Biochemist: The target is the small ribosomal subunit protein bS6m from Pezizomycotina: MLYEMIGVVRPGRLSEVKEIARTAGKIVLDARGVVRGVTNWGTFLLPHPAKKLQSTHHYGHHFIMRFDASARAQHTLRKTMSLDPRLIRYSIVKMGTKFEEIKDIGGEAKFR

The starting design is a 75-residue minibinder: NPEFERILRALKDNLRRAGMRFREFRRGRVRIFEFDREKPARFLAALLRLHLGGAFGPRVDLVRHRNVVYVSLRQ

Where do they meet?

Structural biologist: Mostly on the target's sheet and an adjoining loop. The binder's first helix runs along target Phe44, Leu45, Pro47 and His48. Its second helix covers target Ile6, Trp41 and Ile64, with Glu4 and Arg66 nearby. All structures here are computed, and each change in binding reflects how a model rates that variant's predicted interface, not a measurement.

Biochemist: What does E3R do in the first helix?

Structural biologist: Binder Glu3 hydrogen-bonds to target His48. With arginine, predicted binding is unchanged, so the start remains the incumbent, our best design so far. The binder repositions and Arg3 only grazes His48, suggesting that the bond contributes little.

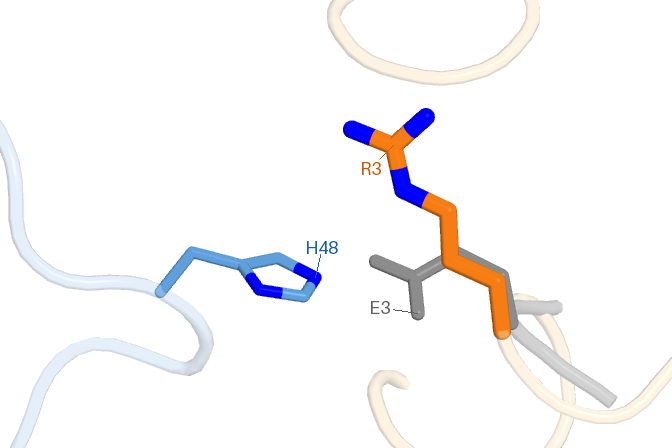
E3R beside target His48, with the old side chain gray, the new one orange and target residues blue. Each close-up shows one of several predicted models, with close polar atoms joined by dashes; the text goes by what most predictions agree on, which may be fewer bonds.

Biochemist: And H51Y, in the second helix?

Structural biologist: Binder His51 rests against target Pro47. The variant scores far above the start and becomes the incumbent. Tyr51 keeps that contact and hydrogen-bonds to target His62, while binder Leu50 trades target Tyr90 for Arg89. The longer, hydroxyl-tipped side chain probably bridges loop and sheet better than histidine.

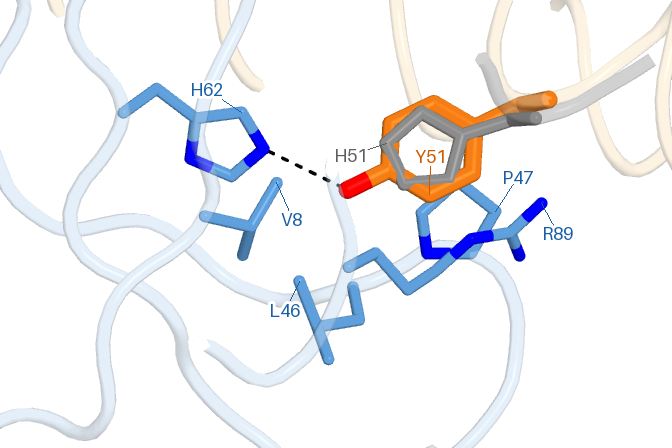
H51Y among target Val8, Leu46, Pro47, His62 and Arg89.

Biochemist: What about reversing a charge with R27E?

Structural biologist: Arg27, in the binder's first strand, brushes target Glu108. The substitution is predicted to be harmless, but is not kept. Glu27 has no lasting partner, so any attraction to Glu108 seems unimportant.

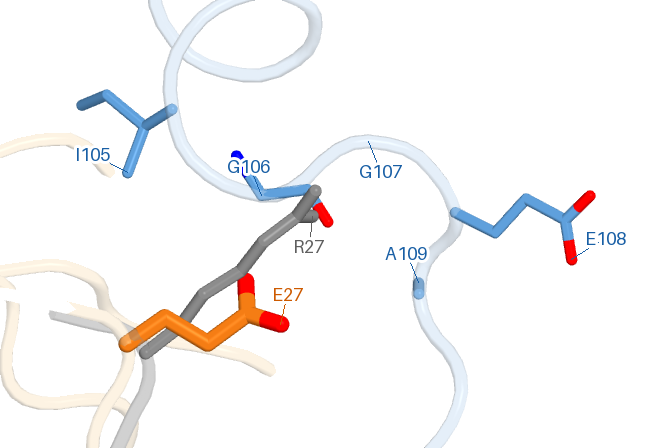
R27E near the target loop from Ile105 to Ala109.

Biochemist: How does F43I/Y51W fare?

Structural biologist: In the second helix, Phe43 contacts target Trp41, Phe44 and Ile64, while Tyr51 links target Pro47 and His62. The pair ranks lower and is dropped. In an altered pose, Ile43 reaches only Trp41, and Trp51 lies against target Leu46, Pro47 and His48 without the His62 bond. Either loss could be responsible.

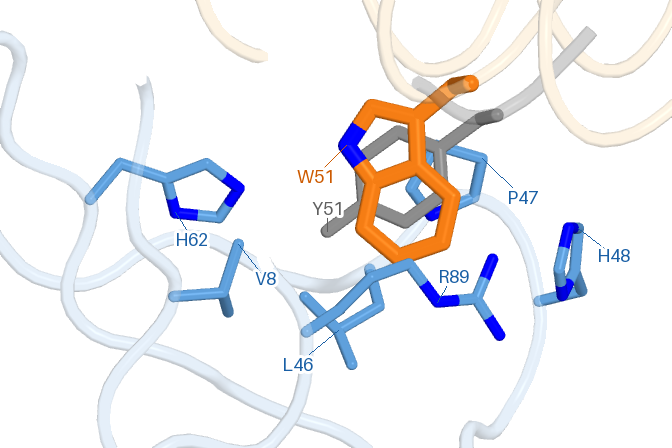
Y51W with target Leu46, Pro47, His48 and His62.

Biochemist: What happens with L62Q, in the third strand?

Structural biologist: Binder Leu62 skims target Phe99 and Glu100. The variant ranks alongside the incumbent, which stays. Gln62 makes equally faint contact with target Lys98 and Ile102.

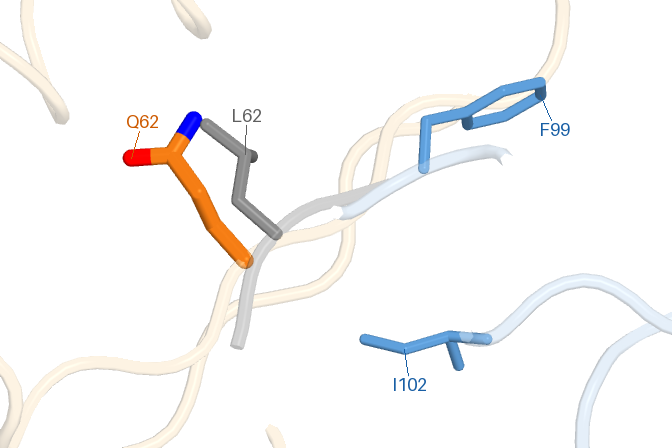
L62Q near target Phe99 and Ile102.

Biochemist: And E34D, in the second strand?

Structural biologist: Binder Glu34 has no consistent partner on the target. Predicted binding is unchanged, and glutamate stays. The shorter aspartate has the same charge and finds no partner either.

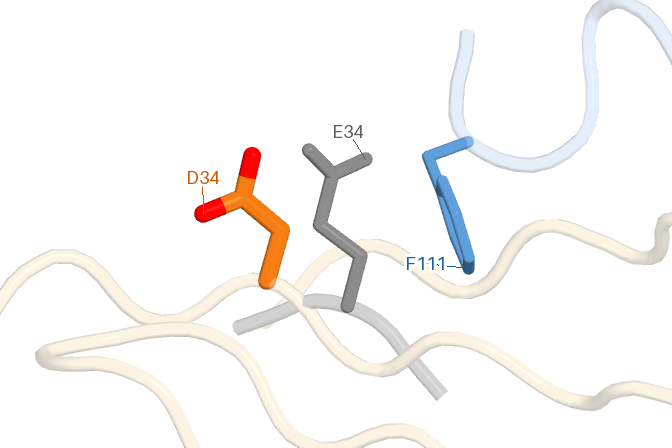
E34D with target Phe111.

Biochemist: What does R6Y do in the first helix?

Structural biologist: Binder Arg6 lies against target His48, hydrogen-bonding to it and to the Pro47 backbone. The variant is a better predicted binder and takes over as incumbent. Tyr6 keeps the backbone bond and the His48 packing. As the binder resettles, its Tyr51 gains target Arg89 and its Ile7 leaves Pro47. An aromatic ring may suit the histidine better than a flexible cation does.

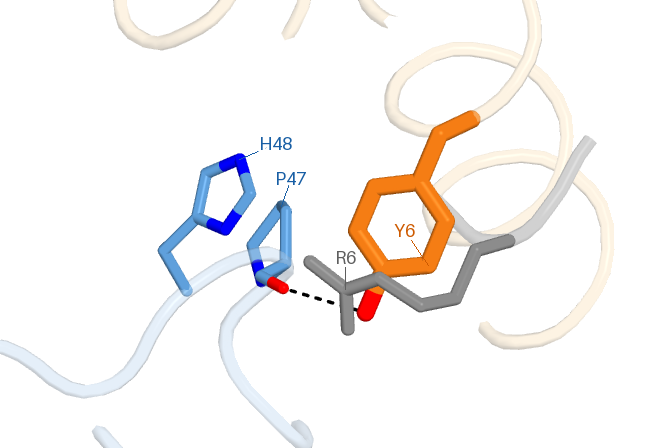
R6Y beside target Pro47 and His48.

Biochemist: How about L62V?

Structural biologist: Binder Leu62 now makes no persistent target contact. Valine ranks higher and is carried forward, though it makes none either. The pose adjusts, bringing binder Ile7 against target Pro47 and His48, and binder Leu50 against target Ser91. Valine favors strands, so the effect may be indirect, but its own contacts offer no explanation.

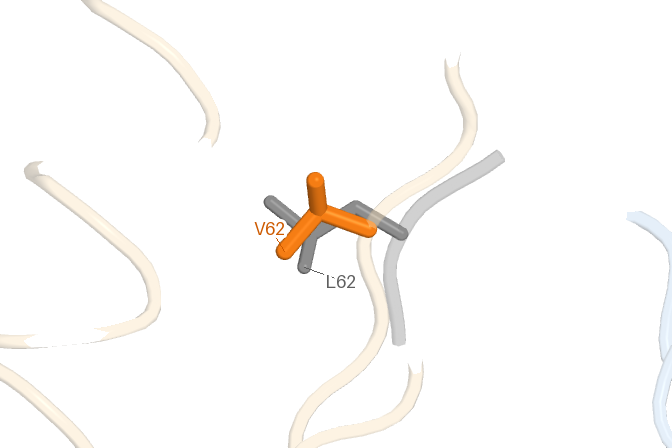
L62V, with the old binder laid onto the new pose and no target residue close enough to draw.

Biochemist: What if Y6F removes the hydroxyl?

Structural biologist: Binder Tyr6 bonds to the target's Pro47 backbone and leans on His48. The substitution is predicted to be harmless, though tyrosine stays. Phe6 loses the bond and keeps the packing, which suggests that the ring matters more.

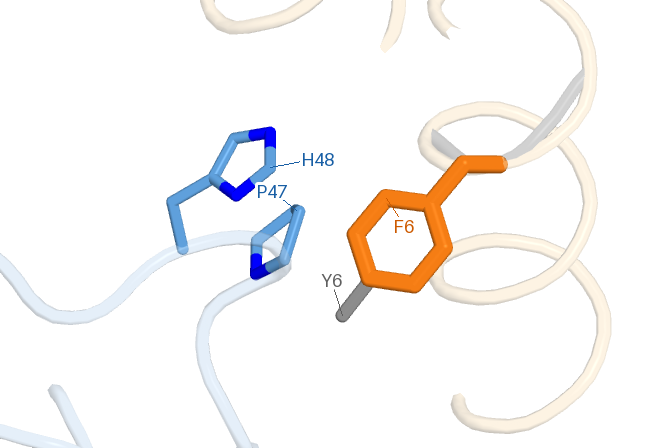
Y6F by target Pro47 and His48, with the old binder overlaid on the new pose.

Biochemist: And F43V?

Structural biologist: Binder Phe43 nestles among target Trp41, Phe44, His62 and Ile64. Predicted binding is sharply reduced, so phenylalanine stays. Val43 retains only Trp41, and the binder moves, losing contacts made by its Ala18, Met20 and Lys39. Like isoleucine earlier, valine seems unable to span this largely aromatic patch.

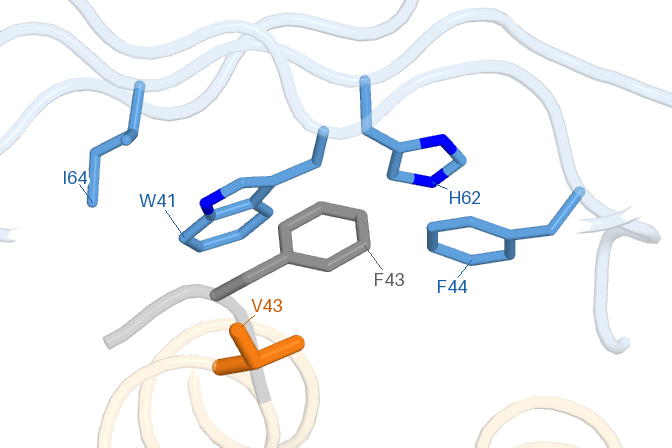
F43V among target Trp41, Phe44, His62 and Ile64.

Biochemist: What does Y6R do in this background?

Structural biologist: Binder Tyr6 still engages target His48 and the Pro47 backbone. The variant scores below the incumbent and is set aside. Arg6 contacts and hydrogen-bonds to His48 but misses the backbone. Phenylalanine lacks that backbone bond without penalty, so losing the ring is the likelier cause.

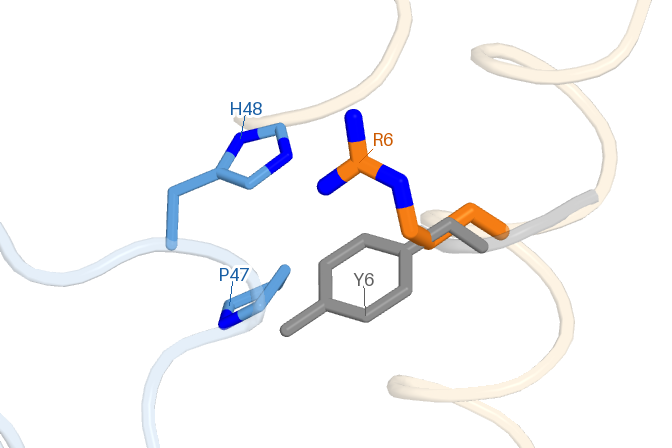
Y6R beside target Pro47 and His48.

Biochemist: How about L50K, in the second helix?

Structural biologist: Binder Leu50 sits against target Ile6, Arg89 and Ser91, its backbone hydrogen-bonded to Arg89. This is a far poorer predicted binder, and leucine stays. Lys50 touches target Ile6, Tyr90 and Ser91, but both it and binder Tyr51 lose Arg89. A positive charge is probably costly between a hydrophobic residue and an arginine.

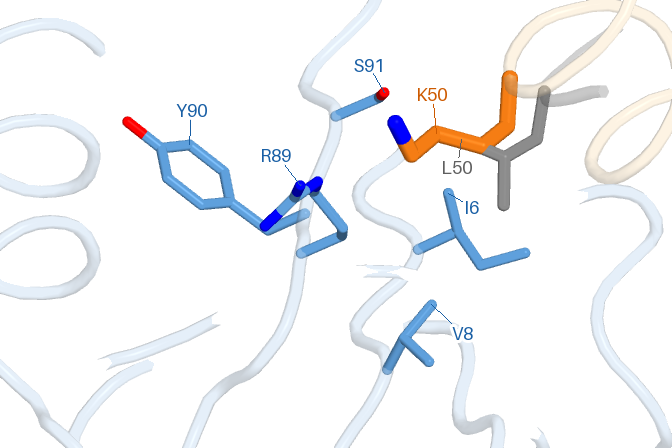
L50K among target Ile6, Val8, Arg89, Tyr90 and Ser91.

Biochemist: And H65E, in the third strand?

Structural biologist: Binder His65 has no stable hold on the target. The variant scores level with the incumbent and is not adopted. Glu65 forms a salt bridge with target Lys103, but such pairs may only just repay the cost of shedding water.

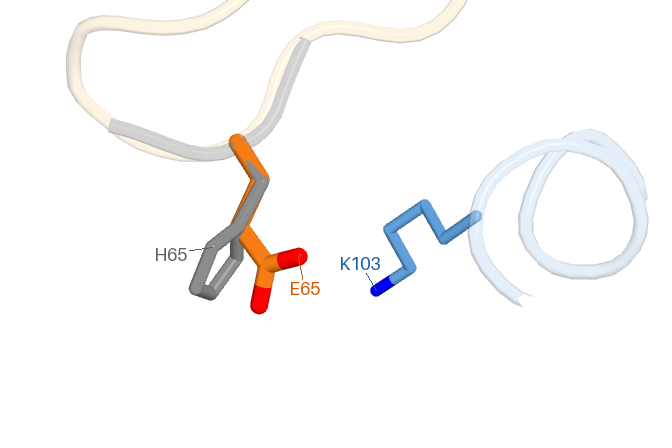
H65E by target Lys103, with the old binder overlaid on the new pose.

Biochemist: What comes of R42W?

Structural biologist: Arg42, in the binder's second helix, lies against the like-charged target Arg66. Predicted binding is unchanged, so arginine remains. Trp42 hydrogen-bonds to target Glu4 and also contacts Thr39, Trp41, Ile64 and Arg66, while binder Ala46 loses Ile64. The contacts don't explain why more packing and less repulsion bring no gain.

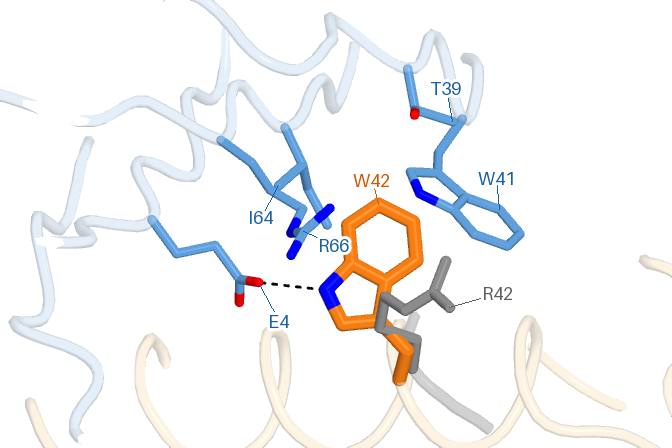
R42W among target Glu4, Thr39, Trp41, Ile64 and Arg66.

Biochemist: And R27Y/L50F together?

Structural biologist: Binder Arg27 now grazes target Arg112, and binder Leu50 holds its place on target Ile6, Arg89 and Ser91. The pair ranks far lower and is discarded. Tyr27 meets target Ile105 and Glu108, and Phe50 adds target Val8 and Tyr90. But the binder is displaced, separating its Ala18, Phe43 and Ala46 from target Phe44, His62 and Ile64, respectively. Phe50 may be too bulky, although neither substitution is tested alone.

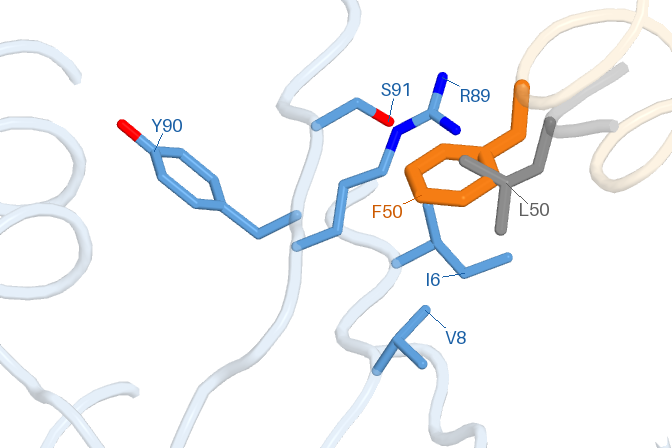
L50F among target Ile6, Val8, Arg89, Tyr90 and Ser91.

Biochemist: What about G54A, in the second helix?

Structural biologist: Binder Gly54 lightly touches target Arg89. Alanine is predicted to be harmless, but is not retained. It touches Arg89 just as lightly, while binder Leu50 loses its backbone bond to Arg89 and its contact with target Ser91, so neither appears essential.

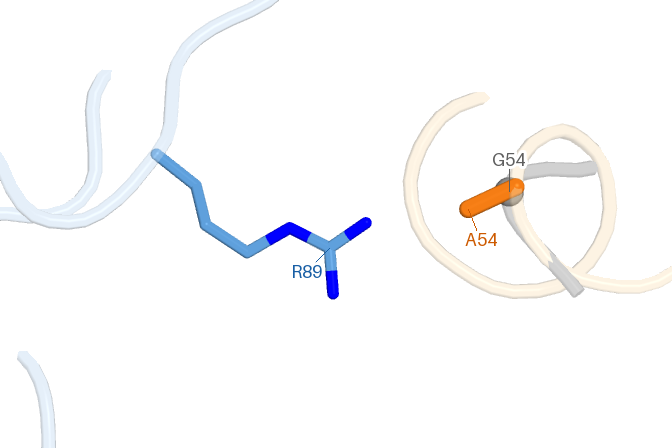
G54A beside target Arg89.

Biochemist: And K39Q, in the same helix?

Structural biologist: Binder Lys39 lies along target Trp41. The variant ranks about the same, leaving the incumbent in place. Gln39 keeps the contact, which apparently needs no positive charge.

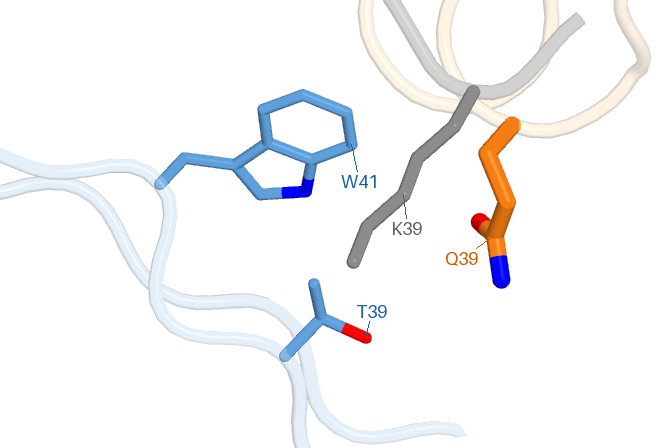
K39Q beside target Thr39 and Trp41.

Biochemist: What does S72L do in the fourth strand?

Structural biologist: Binder Ser72 lacks a regular target contact. Predicted binding is unchanged, and leucine is not taken up. Both Leu72 and binder Asp61 reach target Ile102, so extra contact with that loop seems to count for little.

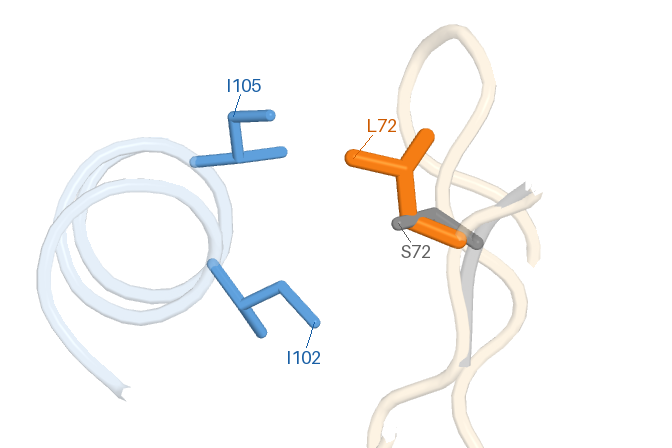
S72L near target Ile102 and Ile105, with the old binder overlaid on the new pose.

Biochemist: How does A10V/S72R fare?

Structural biologist: Ala10, in the binder's first helix, touches target Pro47, while Ser72 remains unengaged. Predicted binding is improved, and both substitutions are kept. In an adjusted pose, Val10 reaches target Leu45 as well as Pro47, and binder Tyr6 settles against Pro47, though binder Ala46 loses target Ile64. Arg72 finds no lasting partner. Fuller hydrophobic packing by valine is a plausible reason, but the two effects cannot be separated.

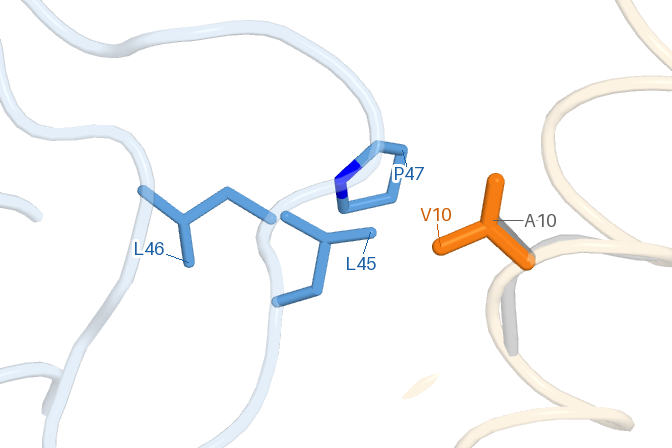
A10V by target Leu45, Leu46 and Pro47, with the old binder overlaid on the new pose.

Biochemist: Which design is best overall?

Structural biologist: That one, carrying R6Y/A10V/H51Y/L62V/S72R. It scores far above the start, and its interface is predicted with confidence.

Its sequence is: NPEFEYILRVLKDNLRRAGMRFREFRRGRVRIFEFDREKPARFLAALLRLYLGGAFGPRVDVVRHRNVVYVRLRQ

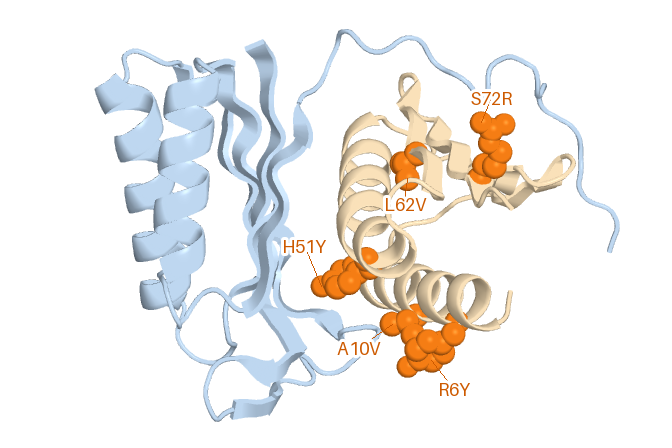
The whole final complex, with the target pale blue, the binder pale orange and side chains that differ from the start as orange spheres.

Biochemist: So what does this target want from a binder?

Structural biologist: The predictions favor well-fitted aromatic and hydrophobic side chains on the two helices. On the second, that means phenylalanine at 43 for the patch around target Trp41 and Phe44, leucine at 50 between target Ile6 and Arg89, and tyrosine at 51 linking target Pro47 to His62. On the first, they favor an aromatic ring at 6 against target His48. Valine at binder position 62 seems to help indirectly, while valine at 10 is supported only together with arginine at 72.

They argue against a small branched residue at 43, lysine at 50 and arginine at 6. Larger rings at 50 and 51 are suspect, though seen only in paired substitutions. Added contacts with target Ile102 or Lys103, or around Arg66, leave predicted binding unchanged, so an extra contact alone is no sign of a better design.